Redesigning a nanobody against a bacterial sigma factor

Our target is a bacterial sigma factor, or possibly one domain of it: AAVALRRDRDAFMRLYDHFMPRLCQYLRGIGSPDAIAEELAQEAMLRLWQHASTYNPARSAASTWLFRIARNLHIDRFRREPT

Our starting binder is a nanobody, numbered sequentially along its chain: DVQLVESGGGLVQAGGSLRVSCAASGRTDDVLYMGWFRQAPGKEREFVAAILLVVDRTYYADSVKGRFTISRDSAKNTVYLQMNSLKPEDTAVYYCAATNSVRPFRILREEGYAYWGQGTQVTVSS

The predicted pose of the binder on its target:
């Protein structure tokens, strides 16, 4: 299912509950410490929320988008900044 | 373009409870977090609590965890701080703050917040 418009908090909460643990598991698997994994997963979800009113992708497209953003945030966090 | 107004401060005996409120108005659609900071006389402003509005995820300073609860009215742009088991060291001006930042590690620091209220005084007598 596509991410609902920005004002549909119930739809977003369902995506949040679904993707947060999966994003955290992915980020831990590529080297993020637990607390950092949670921060980066949350940032990815909030970026989706901020853009939902102008973009309404299918759920599968949201999954691809979220994991790409989370991976990029991990890389940026650990490439130039102390961990 | 976001205005924050605190209310509910006052004088309370140690061990007592008090609830403070923060109403947000203006361009509130982009606000992601709202939180509370406090400043006692002669001290730096310190983080108390915050809430991620879209999913009600909450954050607390260690000094208040278990005693204070942040919540929001989902139908309004209002957050509450319920303060239980109050101690004299909780005496401070309590400030509401808001931000549209997606970077959650900044929500524990005052630099992470763009909008601030004028504060409400909470005084806990021994």
């Amino acid at each position: 299912a596509a991410v609902a418009l920005r004002r549909d908090r119930d739809a977003f909460m369902r995506l949040y509950d679904h993707f947060m643990p999966r994003l955290c598991q992915y980020l831990r698997g590529i080297g993020s410490p637990d607390a950092i994994a949670e921060e980066l997963a949350q940032e990815a979800m909030l970026r989706l929320w901020q853009h939902a009113s102008t973009y309404n992708p299918a759920r599968s497209a949201a999954s691809t988008w979220l994991f790409r953003i989370a991976r990029n945030l991990h890389i940026d966090r650990f490439r130039r900044e102390p961990t | 373009d976001v205005q924050l107004v605190e209310s509910g401060g006052g004088l309370v005996q140690a061990g007592g409870s008090l609830r403070v409120s923060c109403a947000a108005s203006g361009r509130t659609d982009d606000v992601l977090y709202m939180g509370w900071f406090r400043q006692a006389p002669g001290k730096e402003r310190e983080f108390v609590a915050a809430i991620l509005l879209v999913v009600d995820r909450t954050y607390y300073a260690d000094s208040v965890k278990g005693r204070f609860t942040i919540s929001r009215d989902s139908a309004k742009n209002t957050v509450y701080l319920q303060m239980n088991s109050l101690k004299p060291e909780d005496t401070a001006v309590y400030y509401c703050a808001a931000t549209n930042s997606v970077r959650p590690f900044r929500i524990l620091r005052e630099e992470g917040y763009a909008y601030w209220g004028q504060g409400t005084q909470v005084t806990v007598s021994s």

Every structure and outcome here is a computed prediction, not a laboratory measurement.

1. We begin with V54I/R57K, in CDR2, and predicted binding stays about the same. Like valine, Ile54 rests against the target's Phe12 and Trp49 and hydrogen-bonds through its backbone to Arg9. Lys57 keeps arginine's salt bridge to the target's Glu38 and hydrogen bond to Gln42, though it packs less against Glu38. The chemistry hardly changes, and the starting sequence remains our working design.

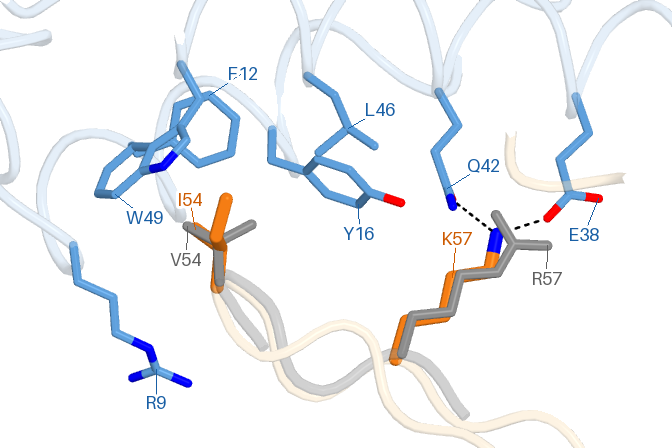
V54I/R57K near the target's Phe12, Trp49, Glu38 and Gln42, with old side chains gray, new ones orange and target residues blue. Each close-up shows one of several predicted models, with close polar atoms joined by dashes; only those that persist from model to model count as bonds in the text.

2. D30G/F105K is predicted to be roughly affinity-neutral. Glycine gives up the salt bridge from CDR1's Asp30 to the target's Arg6, while Lys105, in CDR3, lies against the target's Glu39 as phenylalanine did. The binder's Arg57 gains a hydrogen bond to the target's Tyr16. Neither old side chain seems essential, but we keep both.

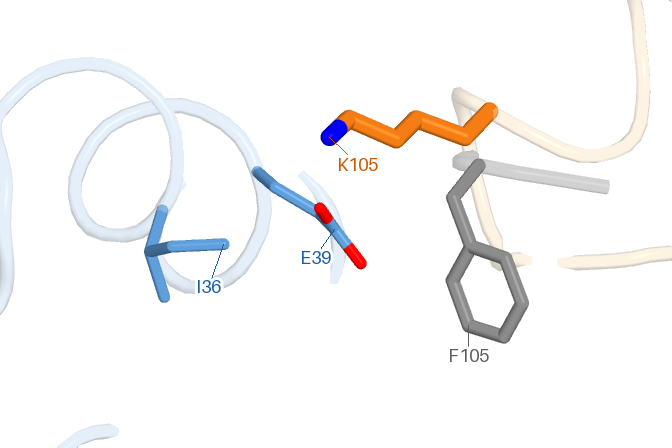
F105K beside the target's Ile36 and Glu39.

3. With D30E/L52F/R103Y, the binder's predicted hold is far weaker, and no reliable binding arrangement emerges. Previously, Asp30 paired with the target's Arg6, CDR2's Leu52 nestled against its Gln42 and Leu46, and CDR3's Arg103 only grazed its Glu43. A ring at 52 may crowd the target helix, but we cannot separate the three replacements. None is kept.

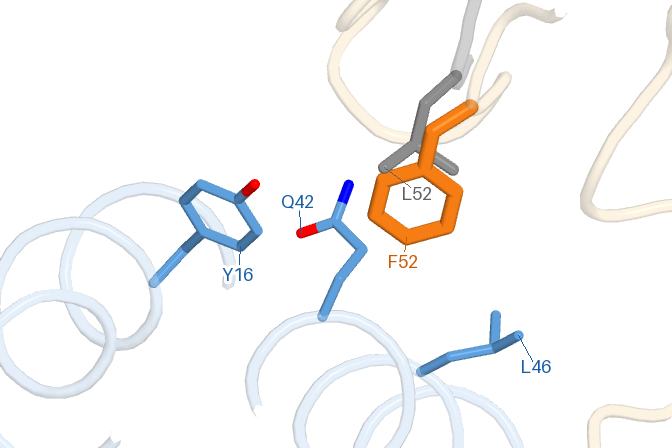
L52F with the target's Tyr16, Gln42 and Leu46.

4. For V54L/R57K, binding probably improves. Leu54 retains valine's contacts with the target's Phe12 and Trp49, although the backbone bond to Arg9 drops out, and Lys57 again engages Glu38 and Gln42. Only residue 54 differs from round 1, so leucine, which branches farther from the backbone than isoleucine, may fit this aromatic patch better. The contacts alone do not explain the gain. This becomes the working design.

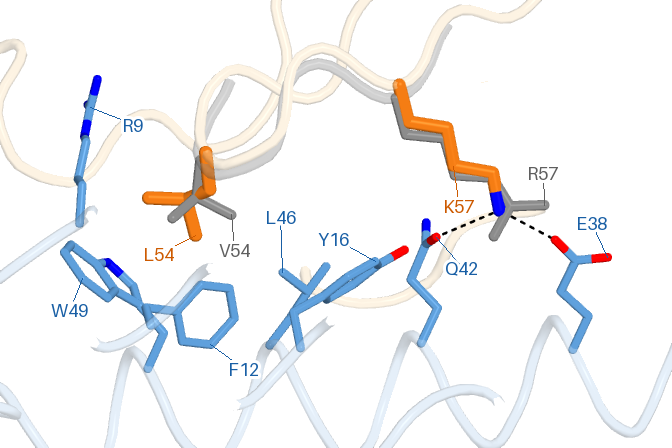
V54L/R57K near the target's Arg9, Phe12, Trp49, Glu38 and Gln42.

5. Y59L, in CDR2, is predicted to reduce affinity. Tyrosine hydrogen-bonded to the target's Gln42, whereas leucine can only lean against Gln42 and Glu38. The binder shifts: its Lys57 leaves those two residues for the target's Tyr16 and Asp17, and its Leu32 loses the target's Leu46. The tyrosine's bond plausibly helps position the binder, and we retain Tyr59.

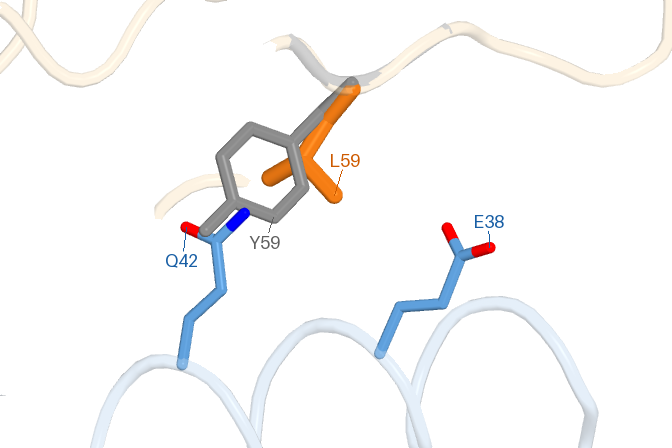
Y59L beside the target's Glu38 and Gln42, with the old binder laid onto the new pose.

6. With V102T, in CDR3, the modelled hold is essentially unchanged. Valine touched the target's Glu43, Leu46, Arg47 and Gln50, and threonine keeps all but Glu43, with small contact changes elsewhere. The two side chains have similar shapes, and this partly polar site seems to accept a hydroxyl. We stay with valine.

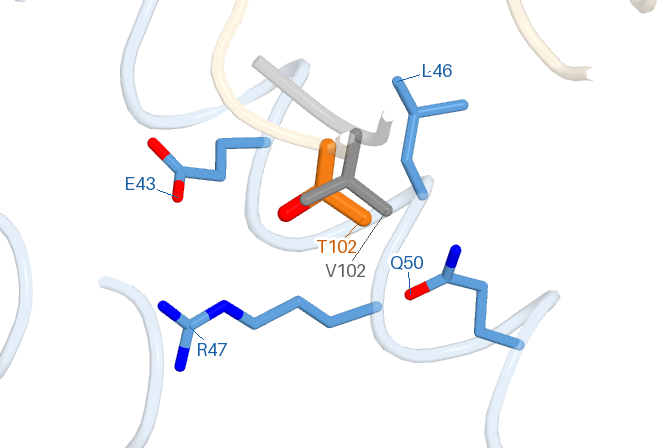
V102T among the target's Glu43, Leu46, Arg47 and Gln50.

7. For D29G/L54K/V102I, predicted binding deteriorates sharply, leaving no dependable model of the complex. CDR1's Asp29 had made a backbone hydrogen bond to the target's Arg7, Leu54 had covered its Phe12 and Trp49, and Val102 had sat against its helix around Leu46. Putting lysine's charge on an aromatic patch near the target's Arg9 looks costly, though the other replacements could contribute. We discard all three.

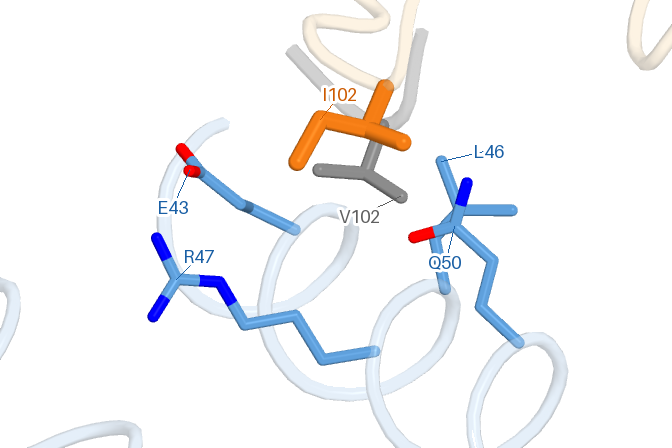
V102I with the target's Glu43, Leu46, Arg47 and Gln50.

8. L52F/K57Y/P104F is expected to reduce affinity greatly, and again the binder finds no convincing placement. Tyrosine cannot reproduce Lys57's salt bridge to the target's Glu38. Rings also replace Leu52, which touched the target's Gln42 and Leu46, and Pro104, which touched its Glu39 and Gln42. Crowding around Gln42 is one possible reading. The working design stands.

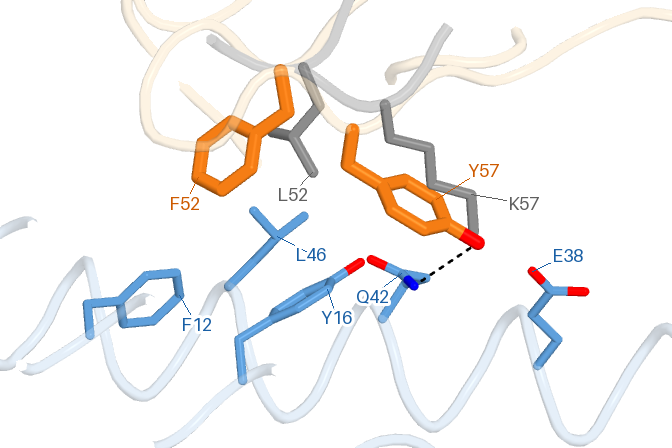
K57Y/L52F near the target's Tyr16, Glu38, Gln42 and Leu46.

9. With R103K/P104Q/F105H, all in CDR3, the predicted hold is stronger. Where arginine merely brushed the target's Glu43, Lys103 forms a salt bridge, despite the like charge of the target's Arg47 nearby. Gln104 hydrogen-bonds to the target's Gln42 and His105 to its Glu39, where proline and phenylalanine only made packing contacts. Polar partners appear to suit this acidic stretch, though no single replacement can take the credit. We carry all three forward.

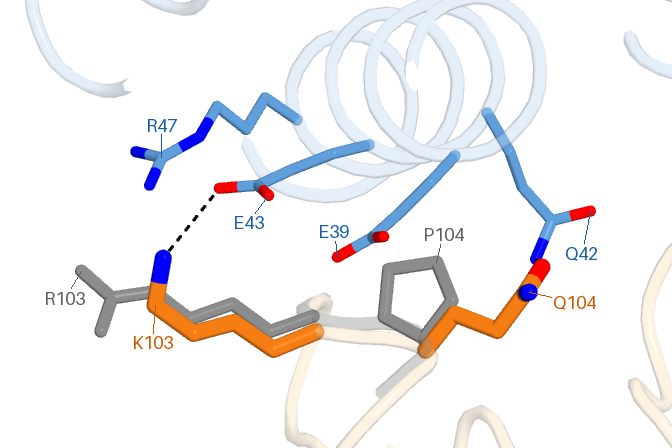
P104Q/R103K facing the target's Glu39, Gln42, Glu43 and Arg47.

10. For L32A/L52Y, binding probably deteriorates severely, and no trustworthy complex appears. Both leucines had touched the target's Leu46, with CDR1's Leu32 also reaching Gln50 and Leu52 reaching Gln42. Alanine may leave a gap on one side while tyrosine overfills the other. Both leucines stay.

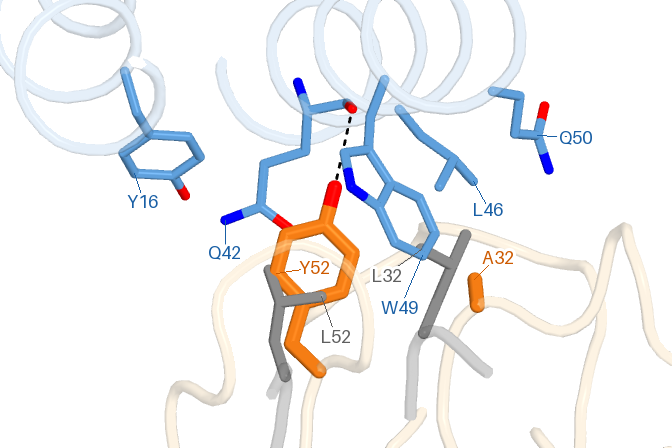
L52Y/L32A around the target's Gln42, Leu46 and Gln50.

11. L32V/L52F is also predicted to lower affinity greatly, with no settled binding position. Valine preserves more of Leu32's bulk than alanine does, yet the pair still seems unable to replace the two leucines around the target's Leu46. An aromatic residue at 52 recurs in these losses, although always alongside other replacements. We keep neither change.

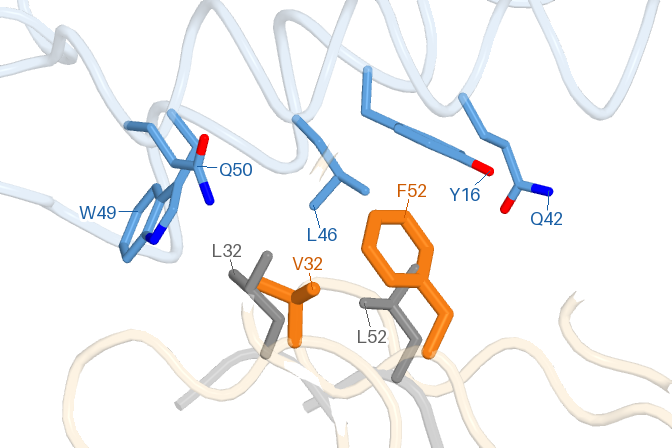
L52F/L32V around the target's Gln42, Leu46 and Gln50.

12. With Y33K, in CDR1, the computed hold is far weaker. Tyrosine did two jobs, hydrogen-bonding to the target's Gln42 and lying against its Leu46, while lysine makes no lasting contact. The binder's Leu52 also loses Leu46, and its Lys57 loses Gln42. This single replacement suggests that Tyr33 supports its neighbors as well, so we retain it.

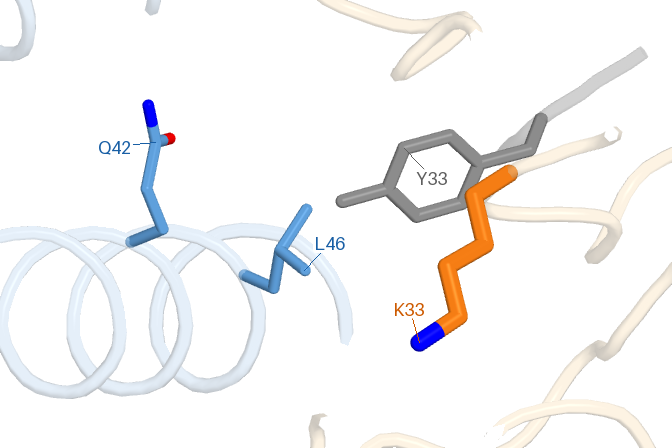
Y33K beside the target's Gln42 and Leu46.

13. For L32T/Y33M, predicted binding falls steeply. Thr32 still touches the target's Gln50 but loses Leu46, and Met33 maintains neither of tyrosine's contacts. The binder's Lys103 also loses its salt bridge, and a few new contacts elsewhere apparently cannot compensate. A flexible hydrophobic chain seems a poor substitute for the ring and hydroxyl, though Thr32 may share the blame. The working design is unchanged.

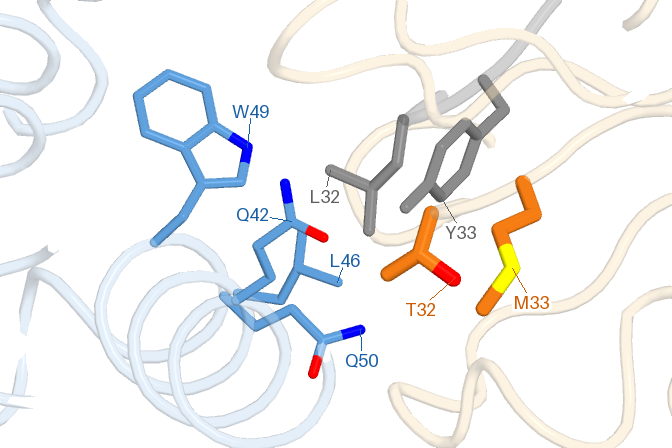
L32T/Y33M near the target's Gln42, Leu46 and Gln50.

14. V102K/K103L is predicted to reduce affinity. Lys102 hydrogen-bonds to the target's Gln50, but it loses valine's contact with Glu43, and the binder's Asn100 loses its backbone bond to Gln50. Leu103 touches the target's Glu43 without forming a salt bridge. Moving the positive charge one position thus appears to waste a useful pairing, and we leave both replacements behind.

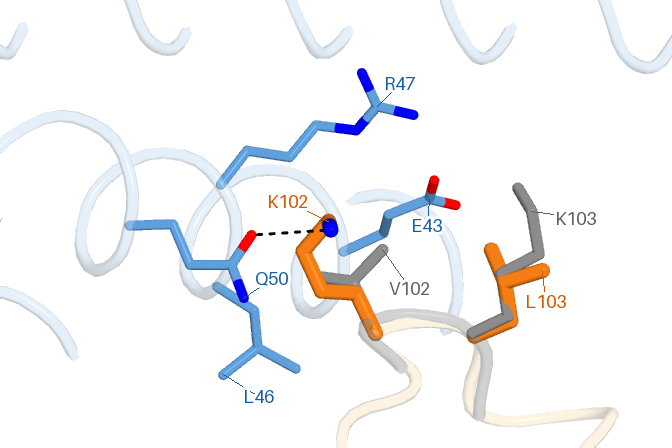
V102K/K103L along the target's Glu43, Leu46, Arg47 and Gln50.

15. With V55T, in CDR2, the predicted hold is stronger. Valine lay against the target's Phe12 and Tyr16, whereas threonine lies against Met13 and Tyr16. The binder's Lys57 meanwhile loses its hydrogen bond to the target's Gln42. A slightly more polar side chain may suit this spot, but no new hydrogen bond appears, and the contacts leave the gain unexplained. Thr55 joins the working design.

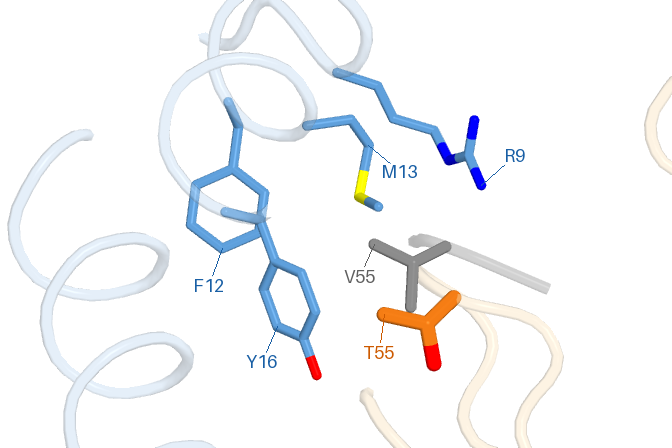
V55T beside the target's Phe12, Met13 and Tyr16.

16. For V102T/E111S, both in CDR3, binding probably stays much as it is. Thr102 again keeps the target's Leu46, Arg47 and Gln50 while letting go of Glu43. Position 111 has no persistent target contact with either side chain, which may explain why removing its charge seems to matter little. Neither is adopted.

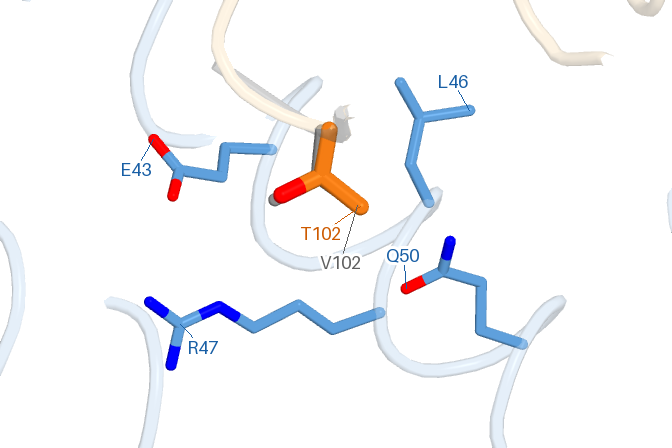
V102T with the target's Glu43, Leu46, Arg47 and Gln50.

17. D56E/N100S/V102T is modelled as about neutral for affinity. CDR2's position 56 stays out of steady contact. Ser100 preserves asparagine's hydrogen bond to the target's Gln50, understandably, since that bond involves the backbone. Thr102 now hydrogen-bonds to the target's Glu43 but loses Gln50, perhaps an even trade. We keep the working design.

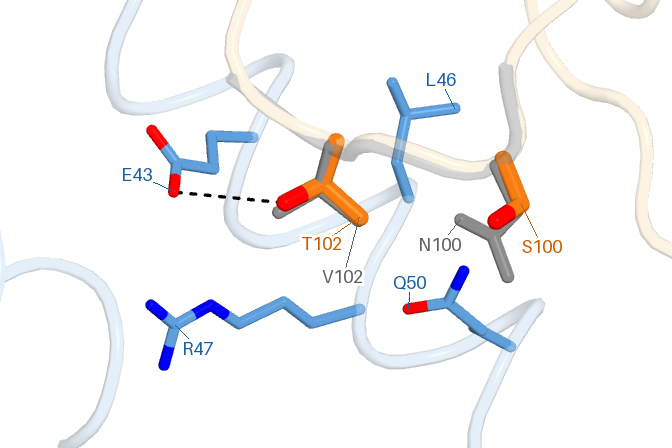
V102T/N100S near the target's Glu43, Leu46, Arg47 and Gln50.

18. With N100S/V102T/E111S, the predicted hold is about the same. Ser100 retains the backbone bond to the target's Gln50, and Ser111 makes no regular contact. Thr102 both touches and hydrogen-bonds to the target's Glu43, keeping Leu46 and Arg47 but losing Gln50. An extra hydrogen bond need not bring a net gain, and these replacements are not carried forward.

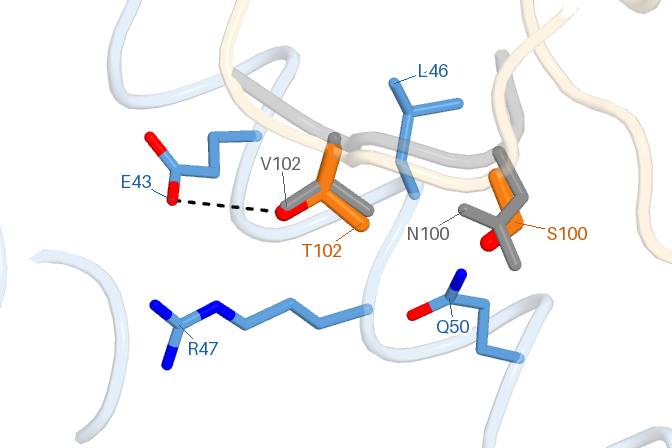
V102T/N100S alongside the target's Glu43, Leu46, Arg47 and Gln50.

Our best design is therefore the one from round 15, carrying V54L/V55T/R57K/R103K/P104Q/F105H. It is predicted to bind far better than the starting nanobody, although its modelled interface is only moderately confident.

Here is its sequence: DVQLVESGGGLVQAGGSLRVSCAASGRTDDVLYMGWFRQAPGKEREFVAAILLLTDKTYYADSVKGRFTISRDSAKNTVYLQMNSLKPEDTAVYYCAATNSVKQHRILREEGYAYWGQGTQVTVSS

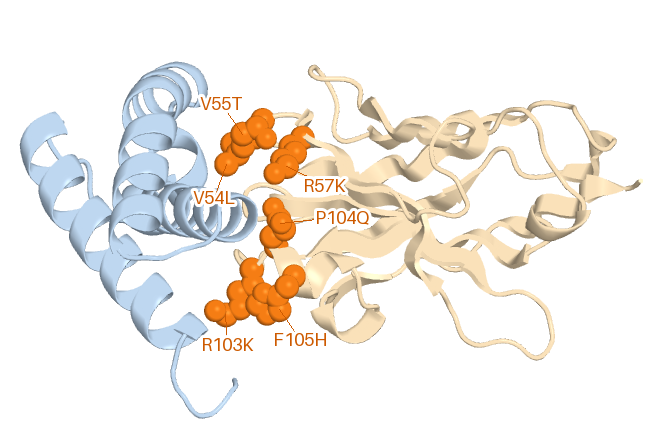
The whole final complex, with the target pale blue, the binder pale orange and side chains that differ from the start as orange spheres.

So what does this target want? At the center, around its Gln42 and Leu46, the predictions favor the binder's Tyr33 and Tyr59 as hydrogen-bond partners, with Leu32 and Leu52 supplying hydrophobic packing. They favor leucine at 54 against the target's Phe12 and Trp49, and threonine at 55 against its Met13 and Tyr16. Along the target's acidic stretch, they favor Lys57 facing Glu38, and the trio Lys103, Gln104 and His105 facing Glu43, Gln42 and Glu39. Valine or threonine serves at 102, and positions 56, 100 and 111 appear tolerant of the replacements tried.

The clearest predicted costs come from replacing Tyr33 with lysine or Tyr59 with leucine. On the evidence of combined replacements only, the predictions also discourage a ring at 52, a smaller residue at 32, a positive charge at 54, and giving up the salt bridges from 57 or 103.